# Designing a nanobody against a Megamonas helix-turn-helix transcriptional regulator

Target sequence: KNPLHLGMGSMSKQYRLSKACTLLRKTSLSITDISYTVGFQHAPYFTKLFTQYIGETPSEYRKEYMRFGEDSFS

Starting nanobody, numbered sequentially along the chain: QVQLVESGGALVQPGGSLRLSCAASGFTVSYYTMRWYRQAPGKEREWVAGMYPYGGRTSYEDSVKGRFTISRDDARNTVYLQMNSLKPEDTAVYYCNVIYERFYWGQGTQVTVSS

In silico complex, binder last:
């Protein structure tokens, strides 16, 4: 409730960024297309926010996942 | 099931050091980017440090560079955060994290830096 009063809440940010992570792993969509798909209006802002909050660029995330593609999570 | 359990949080004096641990189960820590976040009272949770898969390349938020070190013990499936030269502004609950289809979090461990 309070995060919504201070701007985009952490739950909304986490939801959209986790969906972006899924698209980065599961598709070959461009970073720009992914940004719009998950609800950002400006791809550079998406990249900045993703990098700040996730700690790596969308391209780095995709690259690291592809090196490990057969590992099962859970 | 995925579980992350943080430990090692304590009350320390400014300038002190502390090592946090994150025991992981349900996945192999060396296969995913492992991250530490922190959340101070009244603030949003923020990324602090990350460690990339396999090769273990590390990255840090600017305010902790040179003071904090993330590391990993693959045999124990455990991630660490060594925190040196602690400052009052480092006071927060520290969370271990992995991201796959969603963000996974531990329960957090409280770090308090106060004289």
């Amino acid at each position: 409730k309070n995060p919504l009063h201070l701007g985009m809440g952490s739950m909304s940010k986490q939801y959209r960024l986790s969906k972006a992570c899924t698209l980065l792993r599961k598709t070959s969509l461009s970073i720009t297309d992914i940004s719009y798909t998950v609800g950002f209006q400006h791809a550079p802002y998406f990249t900045k926010l993703f990098t700040q909050y996730i700690g790596e660029t969308p391209s780095e995330y995709r690259k690291e996942y592809m090196r490990f593609g057969e590992d099962s999570f859970s | 099931q995925v579980q992350l359990v943080e430990s090692g949080g304590a009350l320390v004096q400014p300038g002190g050091s502390l090592r946090l641990s994150c025991a992981a189960s349900g996945f192999t820590v060396s296969y995913y980017t492992m991250r530490w976040y922190r959340q101070a009272p009244g603030k949003e949770r923020e990324w602090v440090a990350g460690m990339y898969p396999y090769g273990g390349r590390t990255s840090y938020e600017d305010s902790v560079k040179g003071r904090f070190t993330i590391s990993r013990d693959d045999a124990r499936n455990t991630v660490y955060l060594q925190m040196n030269s602690l400052k009052p502004e480092d006071t927060a609950v520290y969370y271990c994290n992995v991201i796959y289809e969603r963000f996974y979090w531990g329960q957090g461990t409280q770090v308090t830096v106060s004289s």

All structures and outcomes here are computed predictions, not laboratory measurements.

## CDR2 and CDR3

What do Pro53Ala in CDR2 and Phe103Tyr in CDR3 do to the starting design?

Prediction: The effect is strongly negative. Originally, Pro53 rests against the target's Glu64 and Phe68, and Phe103 against its Gln14, Leu17, Ser18, Tyr53 and Ile54. The mutant has no reliable pose, and either mutation could be responsible.

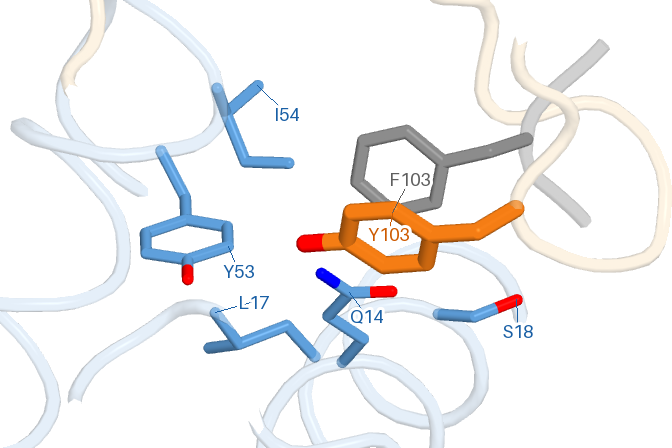
Phe103Tyr beside target Leu17, Tyr53 and Ile54, with the old side chain gray, the new one orange and target residues blue. Only one of the repeated predictions is pictured each time, with dashes for its possible hydrogen bonds; the discussion ignores those that don't recur across predictions.

How does Pro53Tyr fare alongside Glu101Gln in CDR3?

Prediction: The design ranks worse. Tyrosine puts a large, hydroxyl-bearing ring where proline meets target Glu64 and Phe68, while glutamine removes a charge at the edge of the interface. The model cannot place this binder confidently, leaving the cause open.

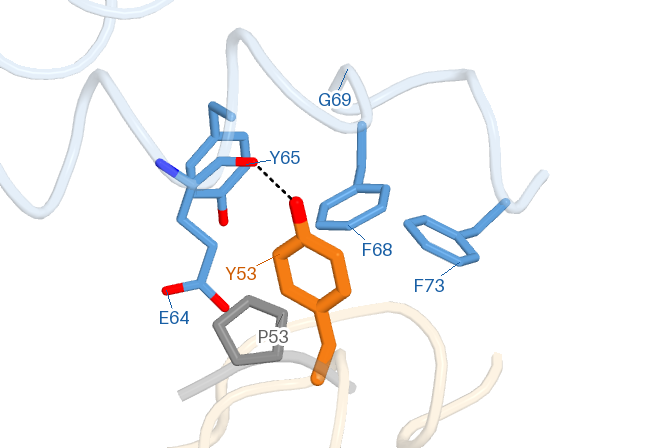
Pro53Tyr with target Glu64, Phe68 and Phe73.

## CDR1 and its neighboring loops

What follows from Tyr32Trp in CDR1 together with Pro53Phe?

Prediction: The pair is advantageous and becomes the current lead. Tyr32 lies against only target Phe73, whereas Trp32 also reaches Arg25 and Tyr65. Phe53 keeps proline's partners and adds Phe73. Broader nonpolar packing plausibly outweighs the loss of binder Gly26's backbone hydrogen bond to target Ser74, though neither mutation can be credited alone.

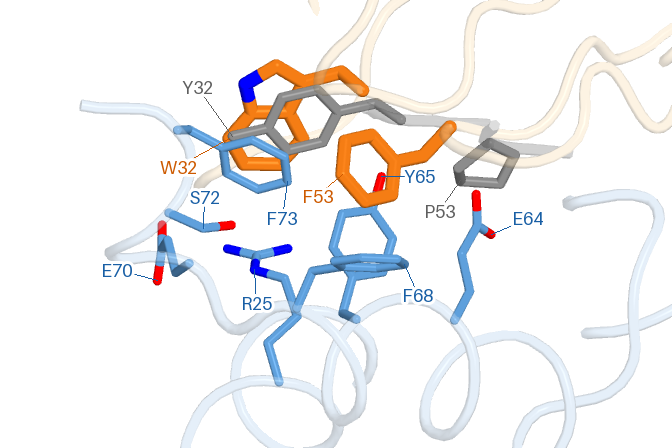
Tyr32Trp and Pro53Phe with target Arg25, Tyr65, Phe68 and Phe73.

What if Trp32Tyr is combined with Ile99Met in CDR3?

Prediction: Modelled affinity falls sharply. The design shrinks the ring covering target Arg25, Tyr65 and Phe73, and puts a flexible chain in place of the branched one against Cys21 and Ile54. No dependable pose emerges to show which matters more.

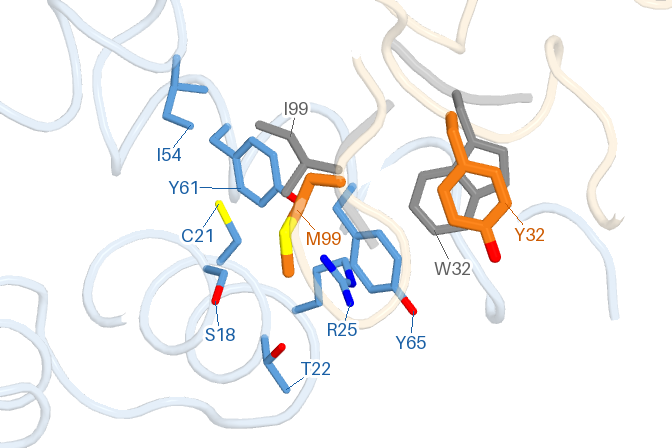
Ile99Met and Trp32Tyr with target Cys21, Arg25, Ile54 and Tyr65.

## The helix-facing side of CDR3

What does Phe103Tyr do on its own?

Prediction: It is highly damaging, and the pose becomes uncertain. The only addition is a hydroxyl, which probably finds too little room or no hydrogen-bond partner among target Leu17, Tyr53 and Ile54. This mutation could also account for the first design's result.

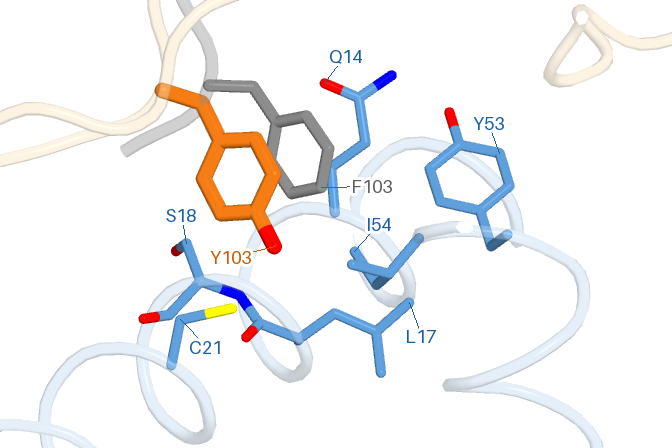
Phe103Tyr, laid onto the earlier design's pose, with target Leu17, Tyr53 and Ile54.

## The CDR2 loop

How do Tyr52His and Tyr54His in CDR2 compare with the current lead?

Prediction: They rank better, and both are carried forward. His52 trades tyrosine's hydrogen bond to the target's Gly55 backbone for one to Glu56 and stays against Glu64. His54 keeps the contact with target Phe68. A compact, polar ring may suit this acidic surface, but CDR3 contacts shift too: binder Ile99 leaves target Ile54 for Ser18. The gain belongs to the pair.

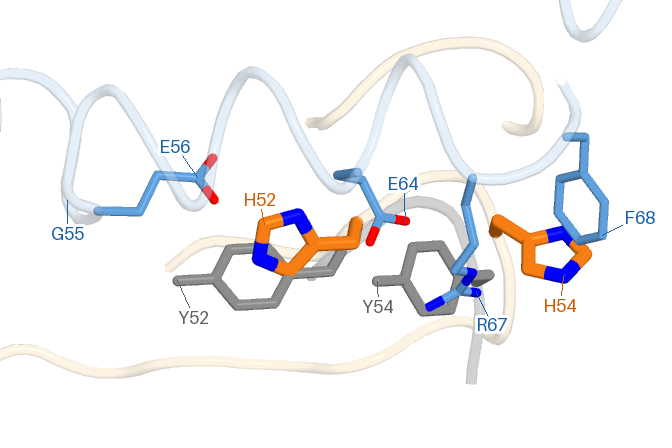
Tyr52His and Tyr54His with target Glu56, Glu64 and Phe68.

## CDR3 and the surrounding contacts

What happens with Tyr100Met in CDR3?

Prediction: The effect is positive, making this the current lead. Both side chains only graze target Ser18, Thr22 and Arg25, so the benefit may be indirect. Binder Thr33 gains a backbone hydrogen bond to target Tyr65, and Ile99 regains target Ile54, although binder Glu101 loses its backbone bond to Ser18.

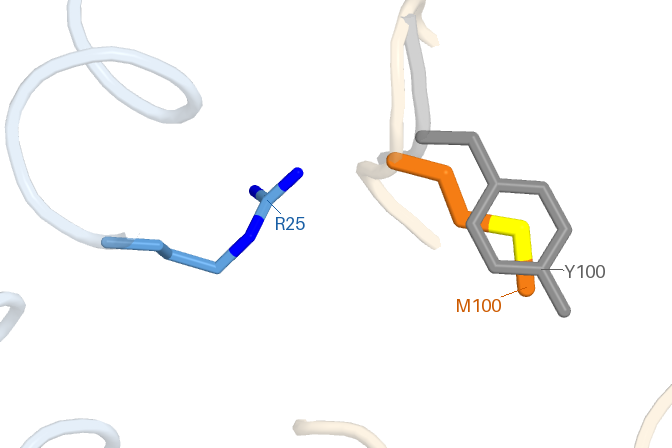
Tyr100Met beside target Arg25.

How does the nanobody respond to Phe53Asn with Ile99Pro?

Prediction: It ranks far worse, with no trustworthy pose. Asparagine puts a small polar group where Phe53 meets target Glu64, Tyr65, Phe68 and Phe73. Proline constrains the backbone where Ile99 meets Ser18, Cys21 and Ile54. Either could disrupt the fit.

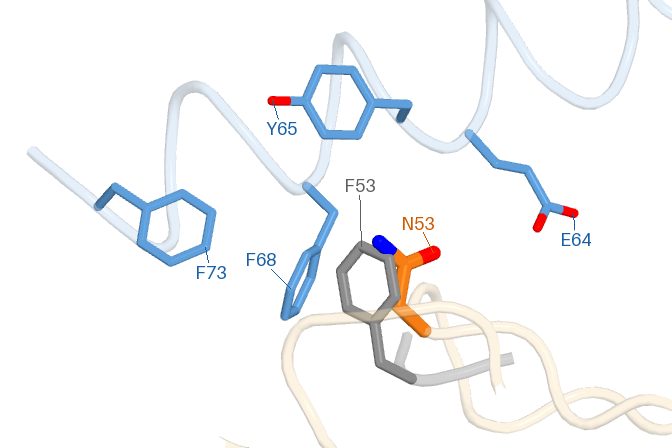
Phe53Asn with target Glu64, Tyr65, Phe68 and Phe73.

What is the effect of Ile99Lys plus Phe103Tyr?

Prediction: Computed affinity drops steeply, and the binder's placement is unresolved. Lysine would bring a charge to the nonpolar patch at target Cys21 and Ile54. However, Phe103Tyr is damaging by itself, so this design says little about lysine.

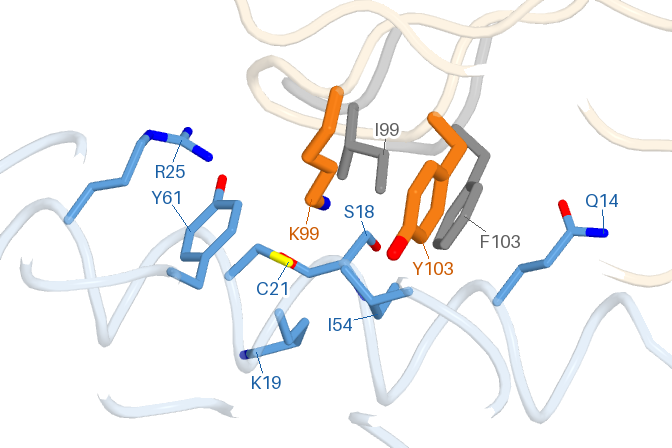
Ile99Lys and Phe103Tyr, laid onto the earlier design's pose, with target Ser18, Cys21 and Ile54.

What does Glu101Gly do in CDR3?

Prediction: The effect is strongly negative. Like glutamate, glycine merely brushes target Ser18, Thr22 and Arg25, so direct contacts do not explain the drop. Binder Ile99 loses target Ile54, perhaps because glycine loosens the loop.

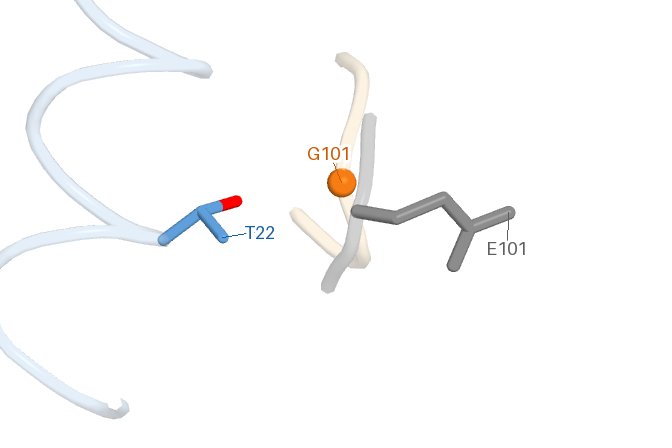
Glu101Gly beside target Thr22.

How does Arg57Leu in CDR2 fare with Ile99Phe?

Prediction: The combination is severely damaging and yields no reliable pose. Arg57 has no persistent target contact in the current lead, whereas Ile99 fits against Ser18, Cys21 and Ile54. A phenyl ring may crowd that site, but a cost from removing arginine cannot be excluded.

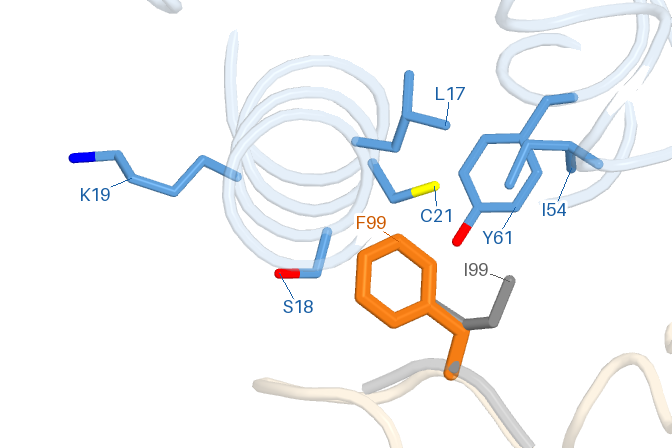
Ile99Phe, laid onto the earlier design's pose, with target Ser18, Cys21 and Ile54.

## CDR1 and the edge of CDR2

What comes of Trp32Tyr together with Ser59Tyr in CDR2?

Prediction: The design ranks worse. Where serine barely reaches target Gly55, Tyr59 lies against Gly55 and Glu56 and hydrogen-bonds to the latter. But Tyr32 gives up tryptophan's contacts with Arg25 and Tyr65, binder Thr33 loses its bonds to Tyr65, and Phe53 leaves Glu64. These losses seem to outweigh the new contacts.

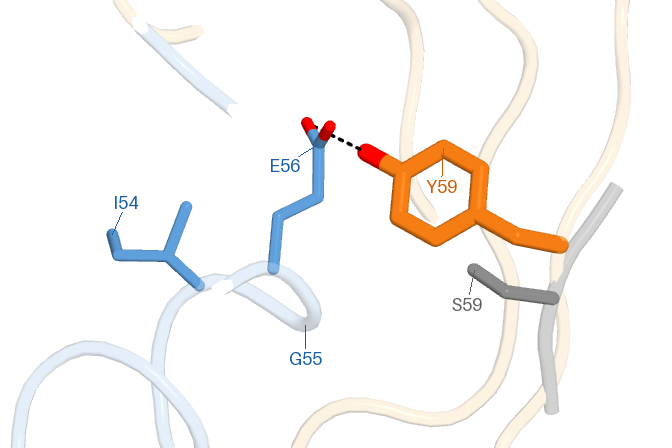
Ser59Tyr with target Ile54, Gly55 and Glu56.

## Around the base of CDR3

What do Arg102Asn and Phe103Thr do together?

Prediction: Modelled affinity falls a long way, and no confident pose remains. Arg102 only skims target Ser18, while Phe103 covers Leu17, Tyr53 and Ile54. Threonine's inability to fill that space is the likelier cause, though it is not tested alone.

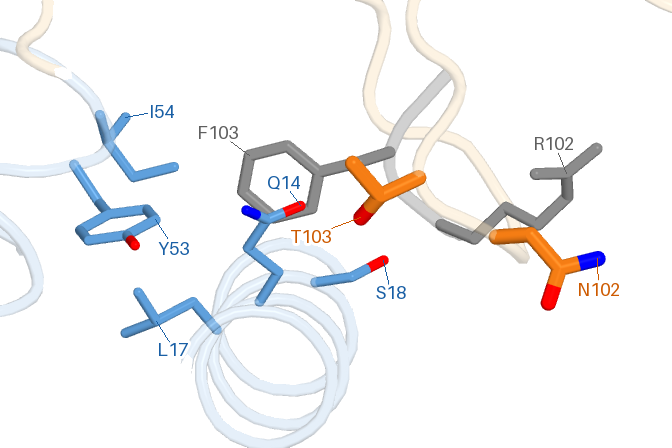
Arg102Asn and Phe103Thr with target Leu17, Ser18, Tyr53 and Ile54.

What about Thr33Val in CDR1 with Phe103Ile?

Prediction: This design ranks much worse and cannot be placed reliably. Valine lacks the hydroxyl with which Thr33 bonds to target Tyr65. Isoleucine keeps position 103 nonpolar but loses the flat ring against target Leu17 and Tyr53. Both may contribute.

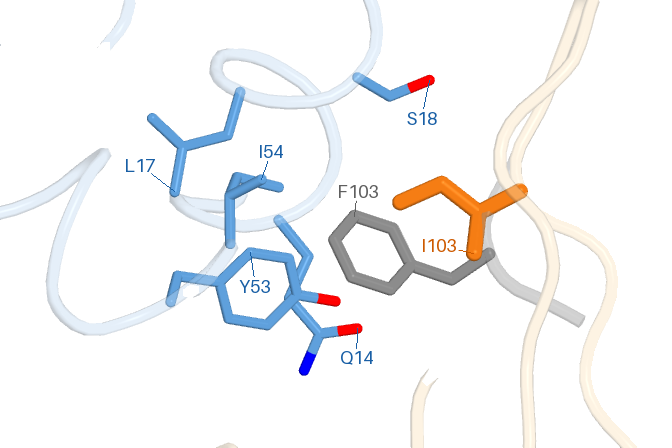
Phe103Ile with target Leu17, Tyr53 and Ile54.

How does Ile99Val fare alone?

Prediction: Its effect is negative. Valine keeps target Ser18 and Cys21 but, being one carbon smaller, no longer reaches Ile54. That suggests this site rewards isoleucine's extra reach.

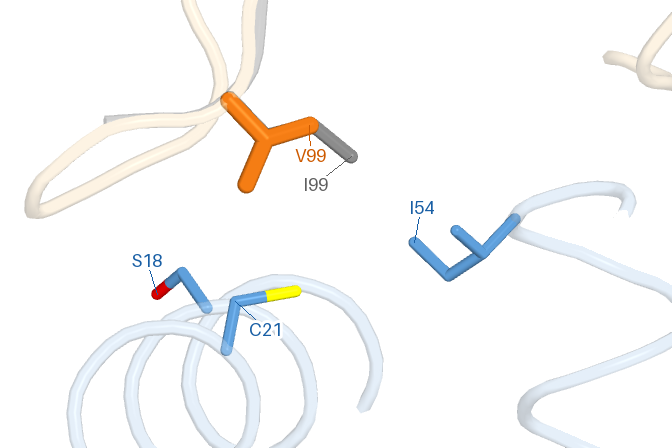
Ile99Val with target Ser18, Cys21 and Ile54.

## The tip of CDR2

What does Phe53Leu do?

Prediction: Computed affinity rises, and the mutation is kept. Leucine retains target Glu64, Tyr65 and Phe68 but gives up Phe73, and binder His54 loses a backbone hydrogen bond to Glu64. The lost contacts do not explain the gain; a smaller nonpolar side chain may simply sit more comfortably.

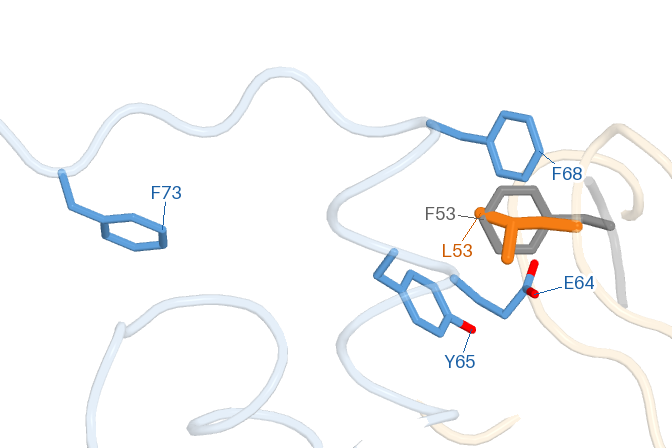
Phe53Leu with target Glu64, Tyr65, Phe68 and Phe73.

## What this target wants from a binder

The best design carries Tyr32Trp, Tyr52His, Pro53Leu, Tyr54His and Tyr100Met. It ranks far better than the start and has a confidently predicted interface.

Its sequence: QVQLVESGGALVQPGGSLRLSCAASGFTVSYWTMRWYRQAPGKEREWVAGMHLHGGRTSYEDSVKGRFTISRDDARNTVYLQMNSLKPEDTAVYYCNVIMERFYWGQGTQVTVSS

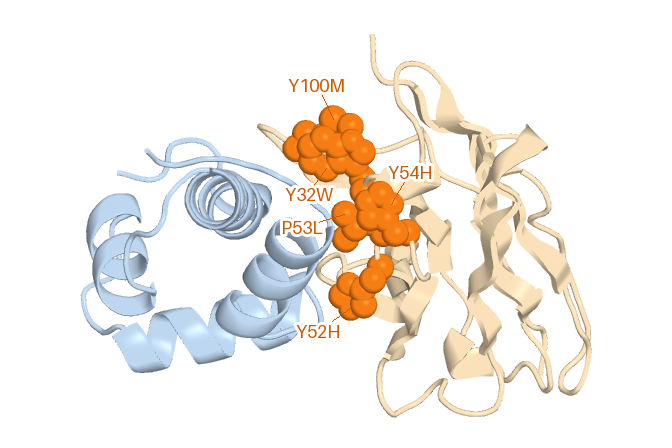
The final complex, with the target pale blue, the binder pale orange and side chains that differ from the start as orange spheres.

In CDR3, the predictions favor closely fitted nonpolar side chains: Phe103 against target Leu17, Tyr53 and Ile54, and Ile99 against Ser18, Cys21 and Ile54. Methionine is preferred to tyrosine at 100.

Around target Tyr65 and Phe68, they favor Trp32's broad ring, Thr33's hydrogen bonds and a medium-sized nonpolar residue, leucine, at 53. The histidine pair at 52 and 54 meets target Glu56, Glu64 and Phe68, though support for it and for Trp32 comes only from combined mutations.

Unchanged binder residues complete the modelled interface. Arg35, Glu44 and Arg57 form salt bridges with target Glu56, Lys13 and Glu64, respectively, while the aromatic Tyr37, Trp47 and Trp105 rest on target Tyr53, Ile54 and Gln14.

The clearest things the predictions disfavor are a hydroxyl added at 103, a shorter side chain at 99 and glycine at 101. Every other replacement tried at 99 or 103 also ranks far worse, but always alongside a second mutation.